A surface that mixes charged and nonpolar groups asks two things of a binder: to cover what water solvates poorly, and to supply partners for the polar groups it buries along the way. This site on a DUF2284 domain-containing protein is such a surface, with arginines, lysines and exposed loop backbone lying among alanines and aromatic rings. The binder is a three-helix minibinder of 74 residues.

Target sequence: MTYQKQRFEARIATEELIEKYFDPAVTLAKCRACRGFASTWSCPDFDFDPLDFWKGFSRFHLIVDRISNEGAASVAAAKDRLLAEKSLYDAEMLALEKERPGSCALAAQECAHCTKCARLAGKPCLHPEQMRYALESLGMLAVNLVKDQFGFDVLWSDGKSVPAYYLLVGGILE

Starting binder: QRRRRRLTLEEWYELMEEYFARALETLDPDDIDDEFVEDLREFQRQLDEDDYFEFQQFLFQQGDEFAEKLRRLQ

Folding the sequences together gives this model.
């Protein structure tokens, strides 16, 4: 069974993004509890200030893919669908970055390029050309941003069933 | 280097609820005990990918509820 994928795009000045959505206390609380915290190079803590990262750019091309879970045979099938779409999404963002000099891609969710990240061994990233940060890891309230821009909610599993869709949230900084 | 008992997913959910409750109470996640937080992360590393995916969904949901509660305090 095929499934629907819809793409939503917006362009936002980074100054506005910082003013309205930058809240590292909230995003750090989420990140600090996650297994990826300090275990991948794409997740905090960072050796740089995320605010300085955002201030290096003028505009954010927000690109959101909404992946329907309709017709998924199981929770595992919905997960596999999302992860397959994440892989394609991240590769596409990297390709767009290459076409736009001076730009920087953001990944949807944490880096998944390695089975075990070199950070756990205290070593530099093995694939710096592929590793990109996620919007939430850099302190941005993605839920508020998506709701304001497109009018729909970010949905999560309740442990018993999958929601109607999952989102891949990222884009290109310019 | 204490031996650590393996927790069930239900016990994990309770610990995650406790984490965000503490974060809200302190208004600073860095005030939460490092040992508690590292135990929570280490148990996640022991989950298979399907269990981890479901737990991560719960984590994000709890984080969204935390964000909403924090906004009301400001």
């Amino acid at each position: 069974m095929t499934y629907q994928k819809q793409r939503f795009e917006a362009r936002i000045a980074t100054e506005e993004l910082i003013e309205k959505y930058f809240d590292p206390a909230v995003t750090l609380a989420k990140c600090r509890a996650c297994r990826g915290f300090a275990s991948t190079w794409s997740c905090p803590d960072f050796d740089f200030d995320p605010l300085d990262f955002w201030k290096g750019f003028s505009r954010f091309h927000l690109i959101v893919d909404r992946i329907s879970n309709e017709g998924a045979a199981s929770v595992a099938a919905a997960k596999d669908r999302l992860l397959a779409e994440k892989s394609l999404y991240d590769a596409e963002m990297l390709a767009l970055e290459k076409e736009r000099p001076g730009s920087c891609a953001l990944a949807a969710q944490e880096c998944a390029h390695c089975t075990k990240c070199a950070r756990l061994a205290g070593k530099p990233c093995l694939h710096p050309e592929q590793m990109r940060y996620a919007l939430e890891s850099l302190g941005m309230l993605a839920v508020n941003l998506v709701k304001d821009q497109f009018g729909f909610d970010v949905l999560w599993s309740d442990g018993k069933s999958v929601p109607a869709y999952y989102l891949l949230v990222g884009g290109i900084l310019e | 280097q204490r031996r650590r008992r393996r927790l069930t997913l239900e016990e994990w959910y309770e610990l995650m609820e406790e984490y965000f409750a503490r974060a809200l109470e302190t208004l600073d996640p860095d005030d939460i005990d490092d040992e508690f937080v590292e135990d929570l992360r280490e148990f996640q590393r022991q989950l298979d990918e399907d269990d981890y995916f479901e737990f991560q969904q719960f984590l994000f949901q709890q984080g969204d509820e935390f964000a909403e509660k924090l906004r009301r305090l400001q």

Structures and binding changes alike are computed, not measured, and reflect how a predictive model judges each interface. Every substitution is made in the binder, and each design is compared with the working design, the best so far.

The first design changes phenylalanine 20 to leucine, proline 29 to glutamate and glutamine 56 to aspartate. Once these are in the sequence, affinity is predicted to be far lower. Originally the binder's Phe20, in helix 1, and Pro29, in a loop, together cover target Leu28, Ala29 and Lys30, while its Gln56 hardly reaches the target. The variant has no reliable pose, so lost nonpolar cover is only a possible cause.

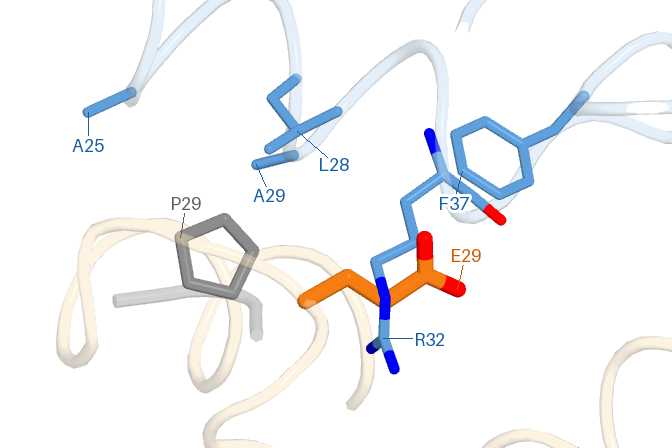
Proline 29 to glutamate, overlaid on the earlier pose, with the old side chain gray, the new one orange and target residues, including Leu28, Ala29 and Arg32, blue. Only one of the repeated predictions is pictured each time, with dashes for its possible hydrogen bonds; only those that persist from model to model count as bonds in the text.

With glutamate 54 to tyrosine, in helix 3, the modelled grip is looser than before. The glutamate only grazes target Val75 and Gly159, whereas the ring rests on target Ser157 and Gly159. The binder's Gln57, however, loses its hydrogen bond to the backbone of that serine, which may cost more than the new packing returns.

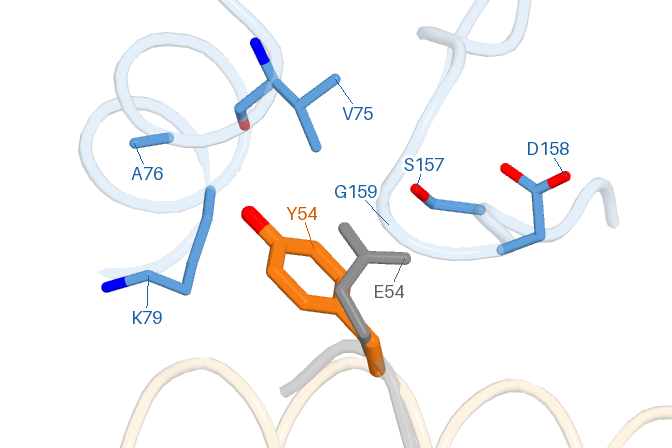
Glutamate 54 to tyrosine, with target Val75, Ser157 and Gly159.

For glutamine 57 to tryptophan, also in helix 3, the interface is predicted to bind worse. The glutamine lies against target Trp156, Ser157 and Tyr166. The indole keeps both aromatic neighbours and reaches target Leu82 and Val154, but gives up the backbone hydrogen bond. Added nonpolar surface seems a poor exchange for the amide's fit.

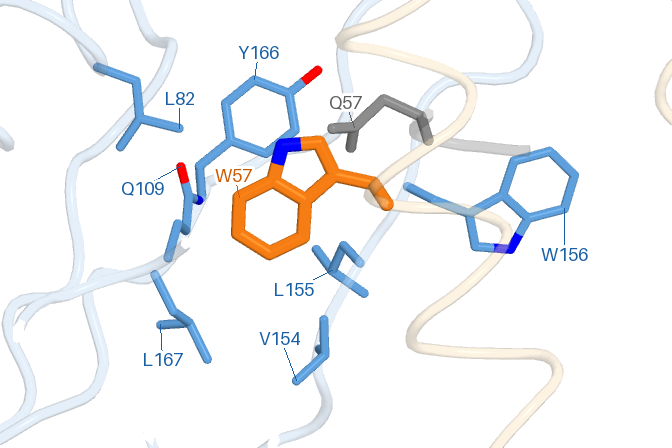
Glutamine 57 to tryptophan, with target Leu82, Val154, Trp156 and Tyr166.

The glutamine 57 to phenylalanine design looks, in the model, like a far worse binder than the working design. It cannot be placed with confidence, but a phenyl ring has no means of replacing the hydrogen bond to target Ser157.

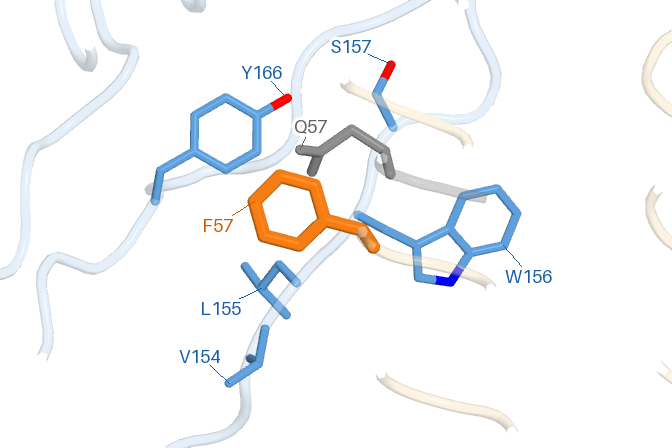
Glutamine 57 to phenylalanine, with target Trp156, Ser157 and Tyr166.

Isoleucine 32 to valine with arginine 45 to asparagine gives a worse predicted binder. Loop residue 32 of the binder loses its backbone hydrogen bond to target Arg32, and in helix 2 the short asparagine scarcely reaches target Arg35, against which the arginine lies. The pose shifts, and the binder's Gln57 leaves target Ser157. Either substitution could be responsible.

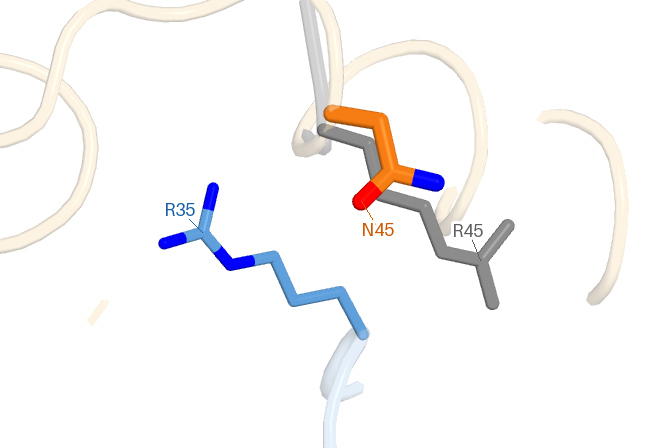
Arginine 45 to asparagine beside target Arg35, with the old binder overlaid on the new pose.

With arginine 41 to glutamine, glutamate 54 to tyrosine and phenylalanine 60 to aspartate, predicted affinity goes down. In helix 2, Gln41 keeps the hydrogen bond to the backbone of target Arg32 but not the packing against target Cys34 and Phe37. The tyrosine gains a bond to the backbone of target Val75, while the aspartate, in helix 3, lacks the phenylalanine's contact with target Trp156. Only the tyrosine is already known to be unfavorable alone.

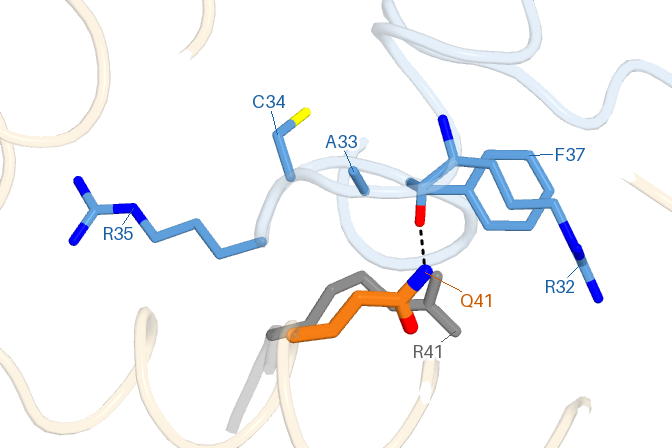
Arginine 41 to glutamine, with target Arg32, Cys34 and Phe37.

Once isoleucine 32 to tyrosine and glutamine 57 to threonine are in place, affinity is expected to be far lower. The original residues hydrogen-bond to target Arg32 and Ser157 respectively, and no dependable pose emerges for the variant. Threonine is polar but may be too short to stand in for glutamine, although its effect is not isolated.

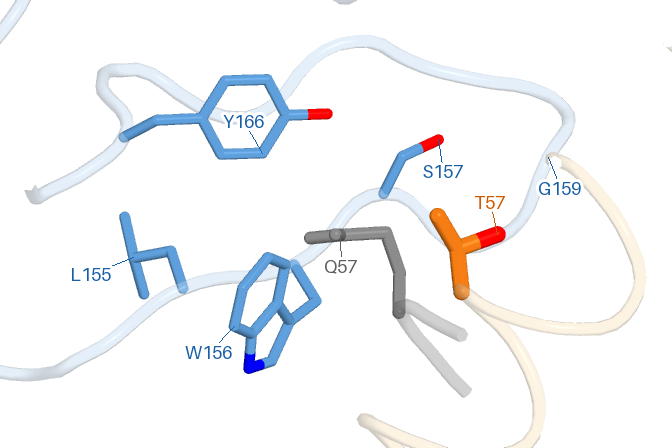
Glutamine 57 to threonine, with target Trp156, Ser157 and Tyr166.

With methionine 16 to isoleucine, in helix 1, the computed grip is tighter than before. The methionine touches target Ala33, the isoleucine makes no lasting contact, and the binder's Asp30 loses its salt bridge to target Arg32. These contacts do not explain the gain. The variant becomes the working design.

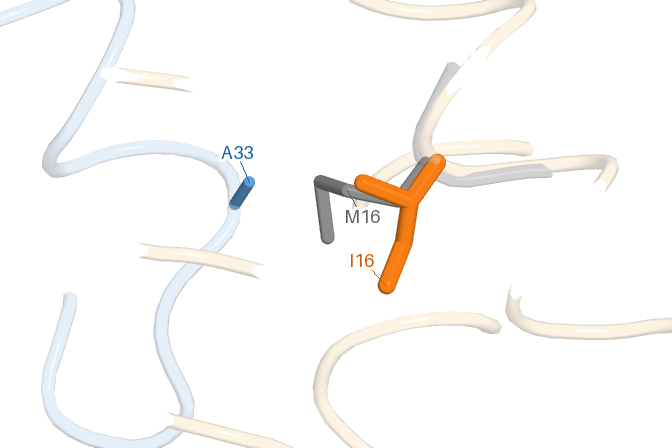
Methionine 16 to isoleucine, with target Ala33.

For glutamine 57 to glutamate, the modelled interface binds far worse. In the working design this glutamine hydrogen-bonds to both target Tyr166 and the backbone of target Ser157; the variant has no trustworthy pose. Glutamate has nearly the same shape, but is charged and cannot donate a hydrogen bond, which suggests that the neutral amide itself matters.

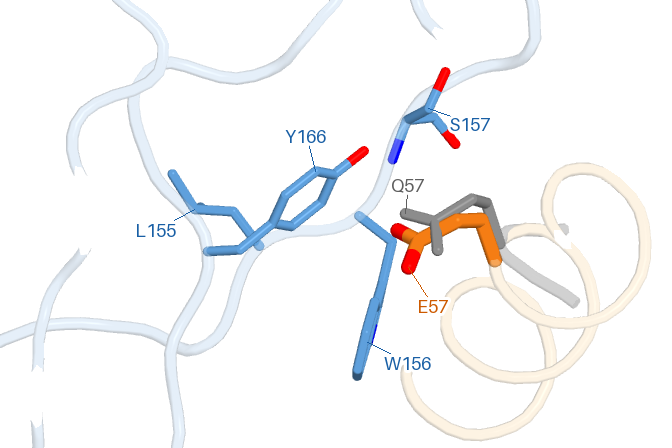
Glutamine 57 to glutamate, overlaid on the earlier pose, with target Trp156, Ser157 and Tyr166.

A design with phenylalanine 53 to arginine and phenylalanine 60 to methionine looks, by prediction, like a far worse binder. From helix 3, Phe53 nestles among target Val75, Lys79, Leu82 and Tyr166, and Phe60 meets target Trp156. The variant's placement is uncertain. A positive charge would plausibly be unwelcome in a largely nonpolar niche edged by lysine, but the methionine may contribute too.

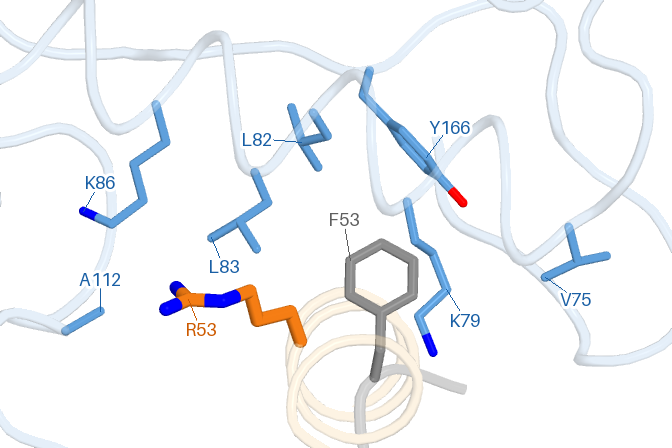
Phenylalanine 53 to arginine, with target Val75, Lys79, Leu82 and Tyr166.

Combining phenylalanine 53 to methionine, glutamine 61 to asparagine and arginine 71 to glutamate gives a far worse predicted binder than the working design. These helix 3 changes remove the ring from the same niche, shorten a side chain resting on target Trp156, and reverse a charge that just brushes target Asn144. No reliable pose results. Loss of the binder's Phe53 is again a suspect, without being isolated.

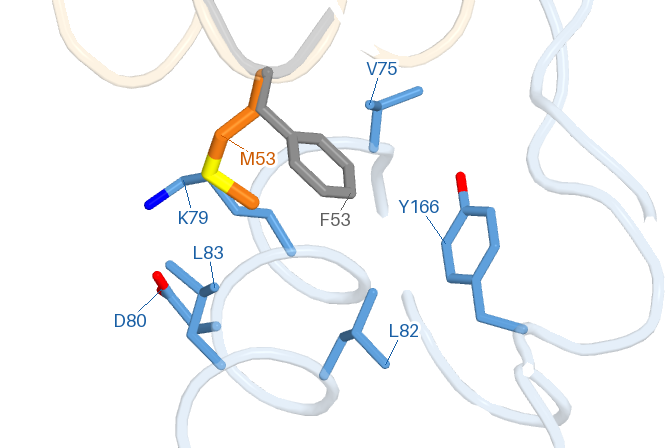
Phenylalanine 53 to methionine, overlaid on the earlier pose, with target Val75, Lys79, Leu82 and Tyr166.

Predicted affinity for arginine 41 to tyrosine goes down. The tyrosine preserves the bond to the backbone of target Arg32 and the packing against target Cys34 and Phe37, and adds contact with target Arg35. Nothing in these contacts accounts for the decline.

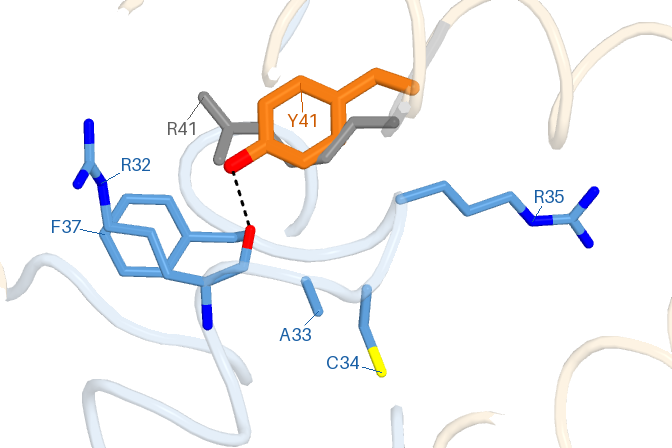
Arginine 41 to tyrosine, with target Arg32, Cys34, Arg35 and Phe37.

Once leucine 59 to valine and phenylalanine 60 to aspartate are in helix 3, affinity is predicted to be higher. The smaller valine keeps contact with target Ala33 and releases target Cys34, and the aspartate lies against target Trp156 in place of the ring. Elsewhere the binder's Tyr52 gains a hydrogen bond to the backbone of target Arg35, while its Asp34 loses a salt bridge to target Arg32. Position 60 apparently need not be aromatic, though neither substitution can take sole credit. Both are carried forward.

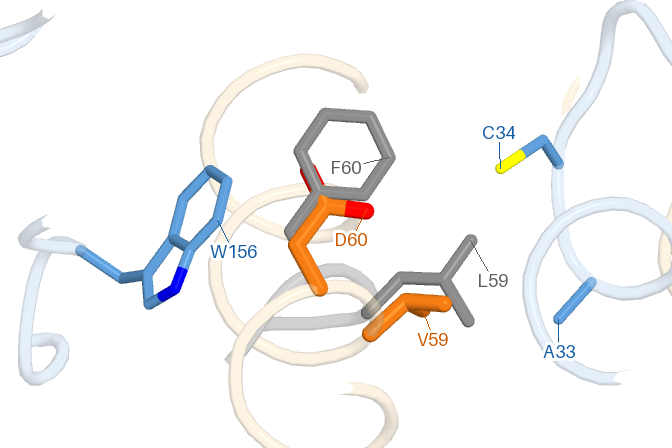
Leucine 59 to valine and phenylalanine 60 to aspartate, with target Ala33, Cys34 and Trp156.

With threonine 26 to leucine, aspartate 30 to arginine and glutamine 74 to arginine, the predicted grip is tighter than before. None of these loop positions has a steady target contact in the working design. Now the binder's Arg30 lies against target Leu28 and its Arg74 forms a salt bridge with target Asp23, while the leucine remains unengaged. A close approach of like charges, binder Asp50 and target Asp80, also disappears. New contacts at the rim and better charge pairing may share the credit, and all three substitutions join the working design.

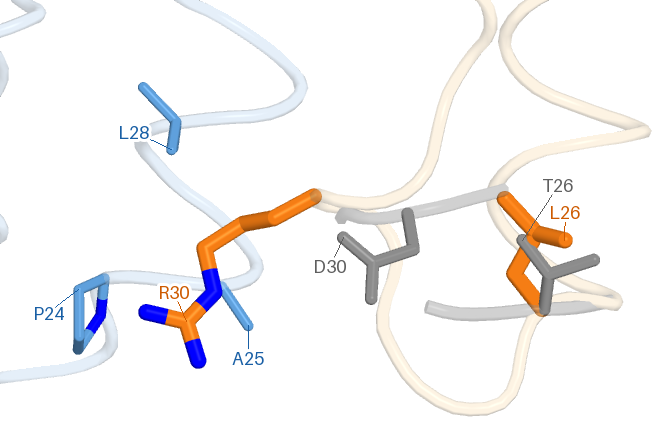
Aspartate 30 to arginine and threonine 26 to leucine near target Pro24, Ala25 and Leu28, with the old binder overlaid on the new pose.

For glutamine 1 to glycine with arginine 41 to glutamine, the computed interface binds about as well as before. Neither residue at the binder's amino terminus engages the target. Its Arg41 now rests on target Phe37 and hydrogen-bonds to that residue's backbone, and glutamine does both, so the charge appears dispensable here. The working design is retained.

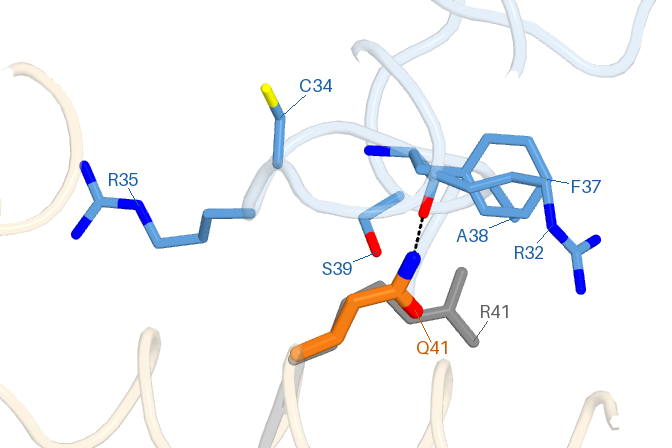
Arginine 41 to glutamine, with target Arg32, Phe37 and Ser39.

A design with leucine 40 to tryptophan, arginine 45 to tyrosine and glutamate 49 to aspartate looks like a worse binder in the model. In helix 2, the tryptophan touches target Ala33 as the leucine does, and the tyrosine stays on target Arg35 but trades a hydrogen bond to target Ser39 for contact with target Leu120. In helix 3, the shorter aspartate loses the salt bridge to target Arg35. The lost polar links may outweigh the added packing.

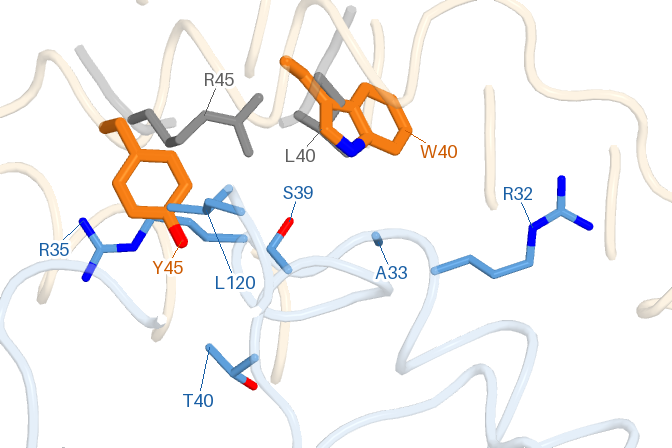
Arginine 45 to tyrosine and leucine 40 to tryptophan, with target Ala33, Arg35, Ser39 and Leu120.

Phenylalanine 20 to leucine, leucine 40 to phenylalanine and aspartate 64 to proline together give a far worse predicted binder. The working design's Phe20 and Leu40 cover target Lys30 and Ala33, and its Asp64 pairs with that lysine and hydrogen-bonds to target Trp156. Proline can make neither polar link and may distort helix 3, but without a credible pose the blame cannot be divided.

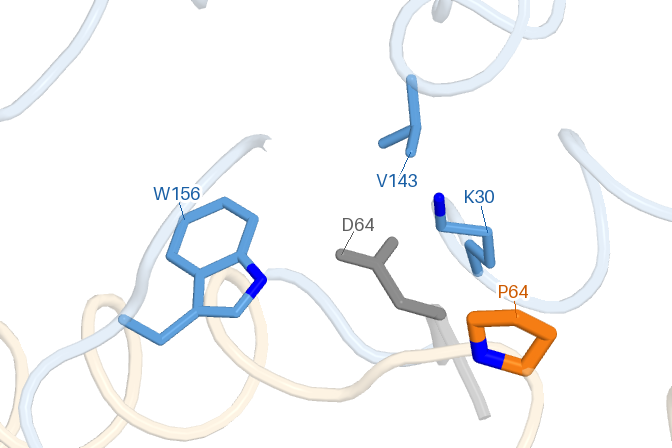
Aspartate 64 to proline, overlaid on the earlier pose, with target Lys30, Val143 and Trp156.

The best design overall carries methionine 16 to isoleucine, threonine 26 to leucine, aspartate 30 to arginine, leucine 59 to valine, phenylalanine 60 to aspartate and glutamine 74 to arginine. It is predicted to bind far better than the starting binder, through a confidently modelled interface.

Final binder: QRRRRRLTLEEWYELIEEYFARALELLDPRDIDDEFVEDLREFQRQLDEDDYFEFQQFVDQQGDEFAEKLRRLR

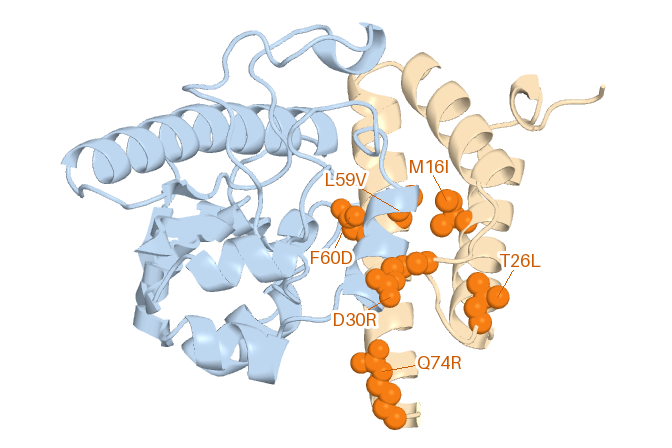
The final complex, with the target pale blue, the binder pale orange and the side chains that differ from the start as orange spheres.

The predictions favor a binder that preserves its central contacts on helix 3. The clearest preference is for glutamine at position 57, a neutral amide that fits against target Trp156 and bonds to target Ser157 and Tyr166. Phenylalanine at 53, against target Val75, Lys79, Leu82 and Tyr166, and aspartate at 64, linking target Lys30 and Trp156, also appear important, though the evidence comes from combined substitutions. The same caution applies to the binder's Phe20 and Pro29 as nonpolar cover, its Ile32 backbone bond to target Arg32, and its long Arg45 and Glu49 side chains around target Arg35.

Predicted gains lie around this core: isoleucine at binder position 16, valine at 59 together with aspartate at 60, and arginines at 30 and 74, facing target Leu28 and Asp23, together with leucine at 26. Position 41 appears to accept arginine or glutamine. The predictions disfavor an aromatic ring or a negative charge at 57, tyrosine at 41 or 54, and, more generally, extra packing bought at the price of an existing hydrogen bond.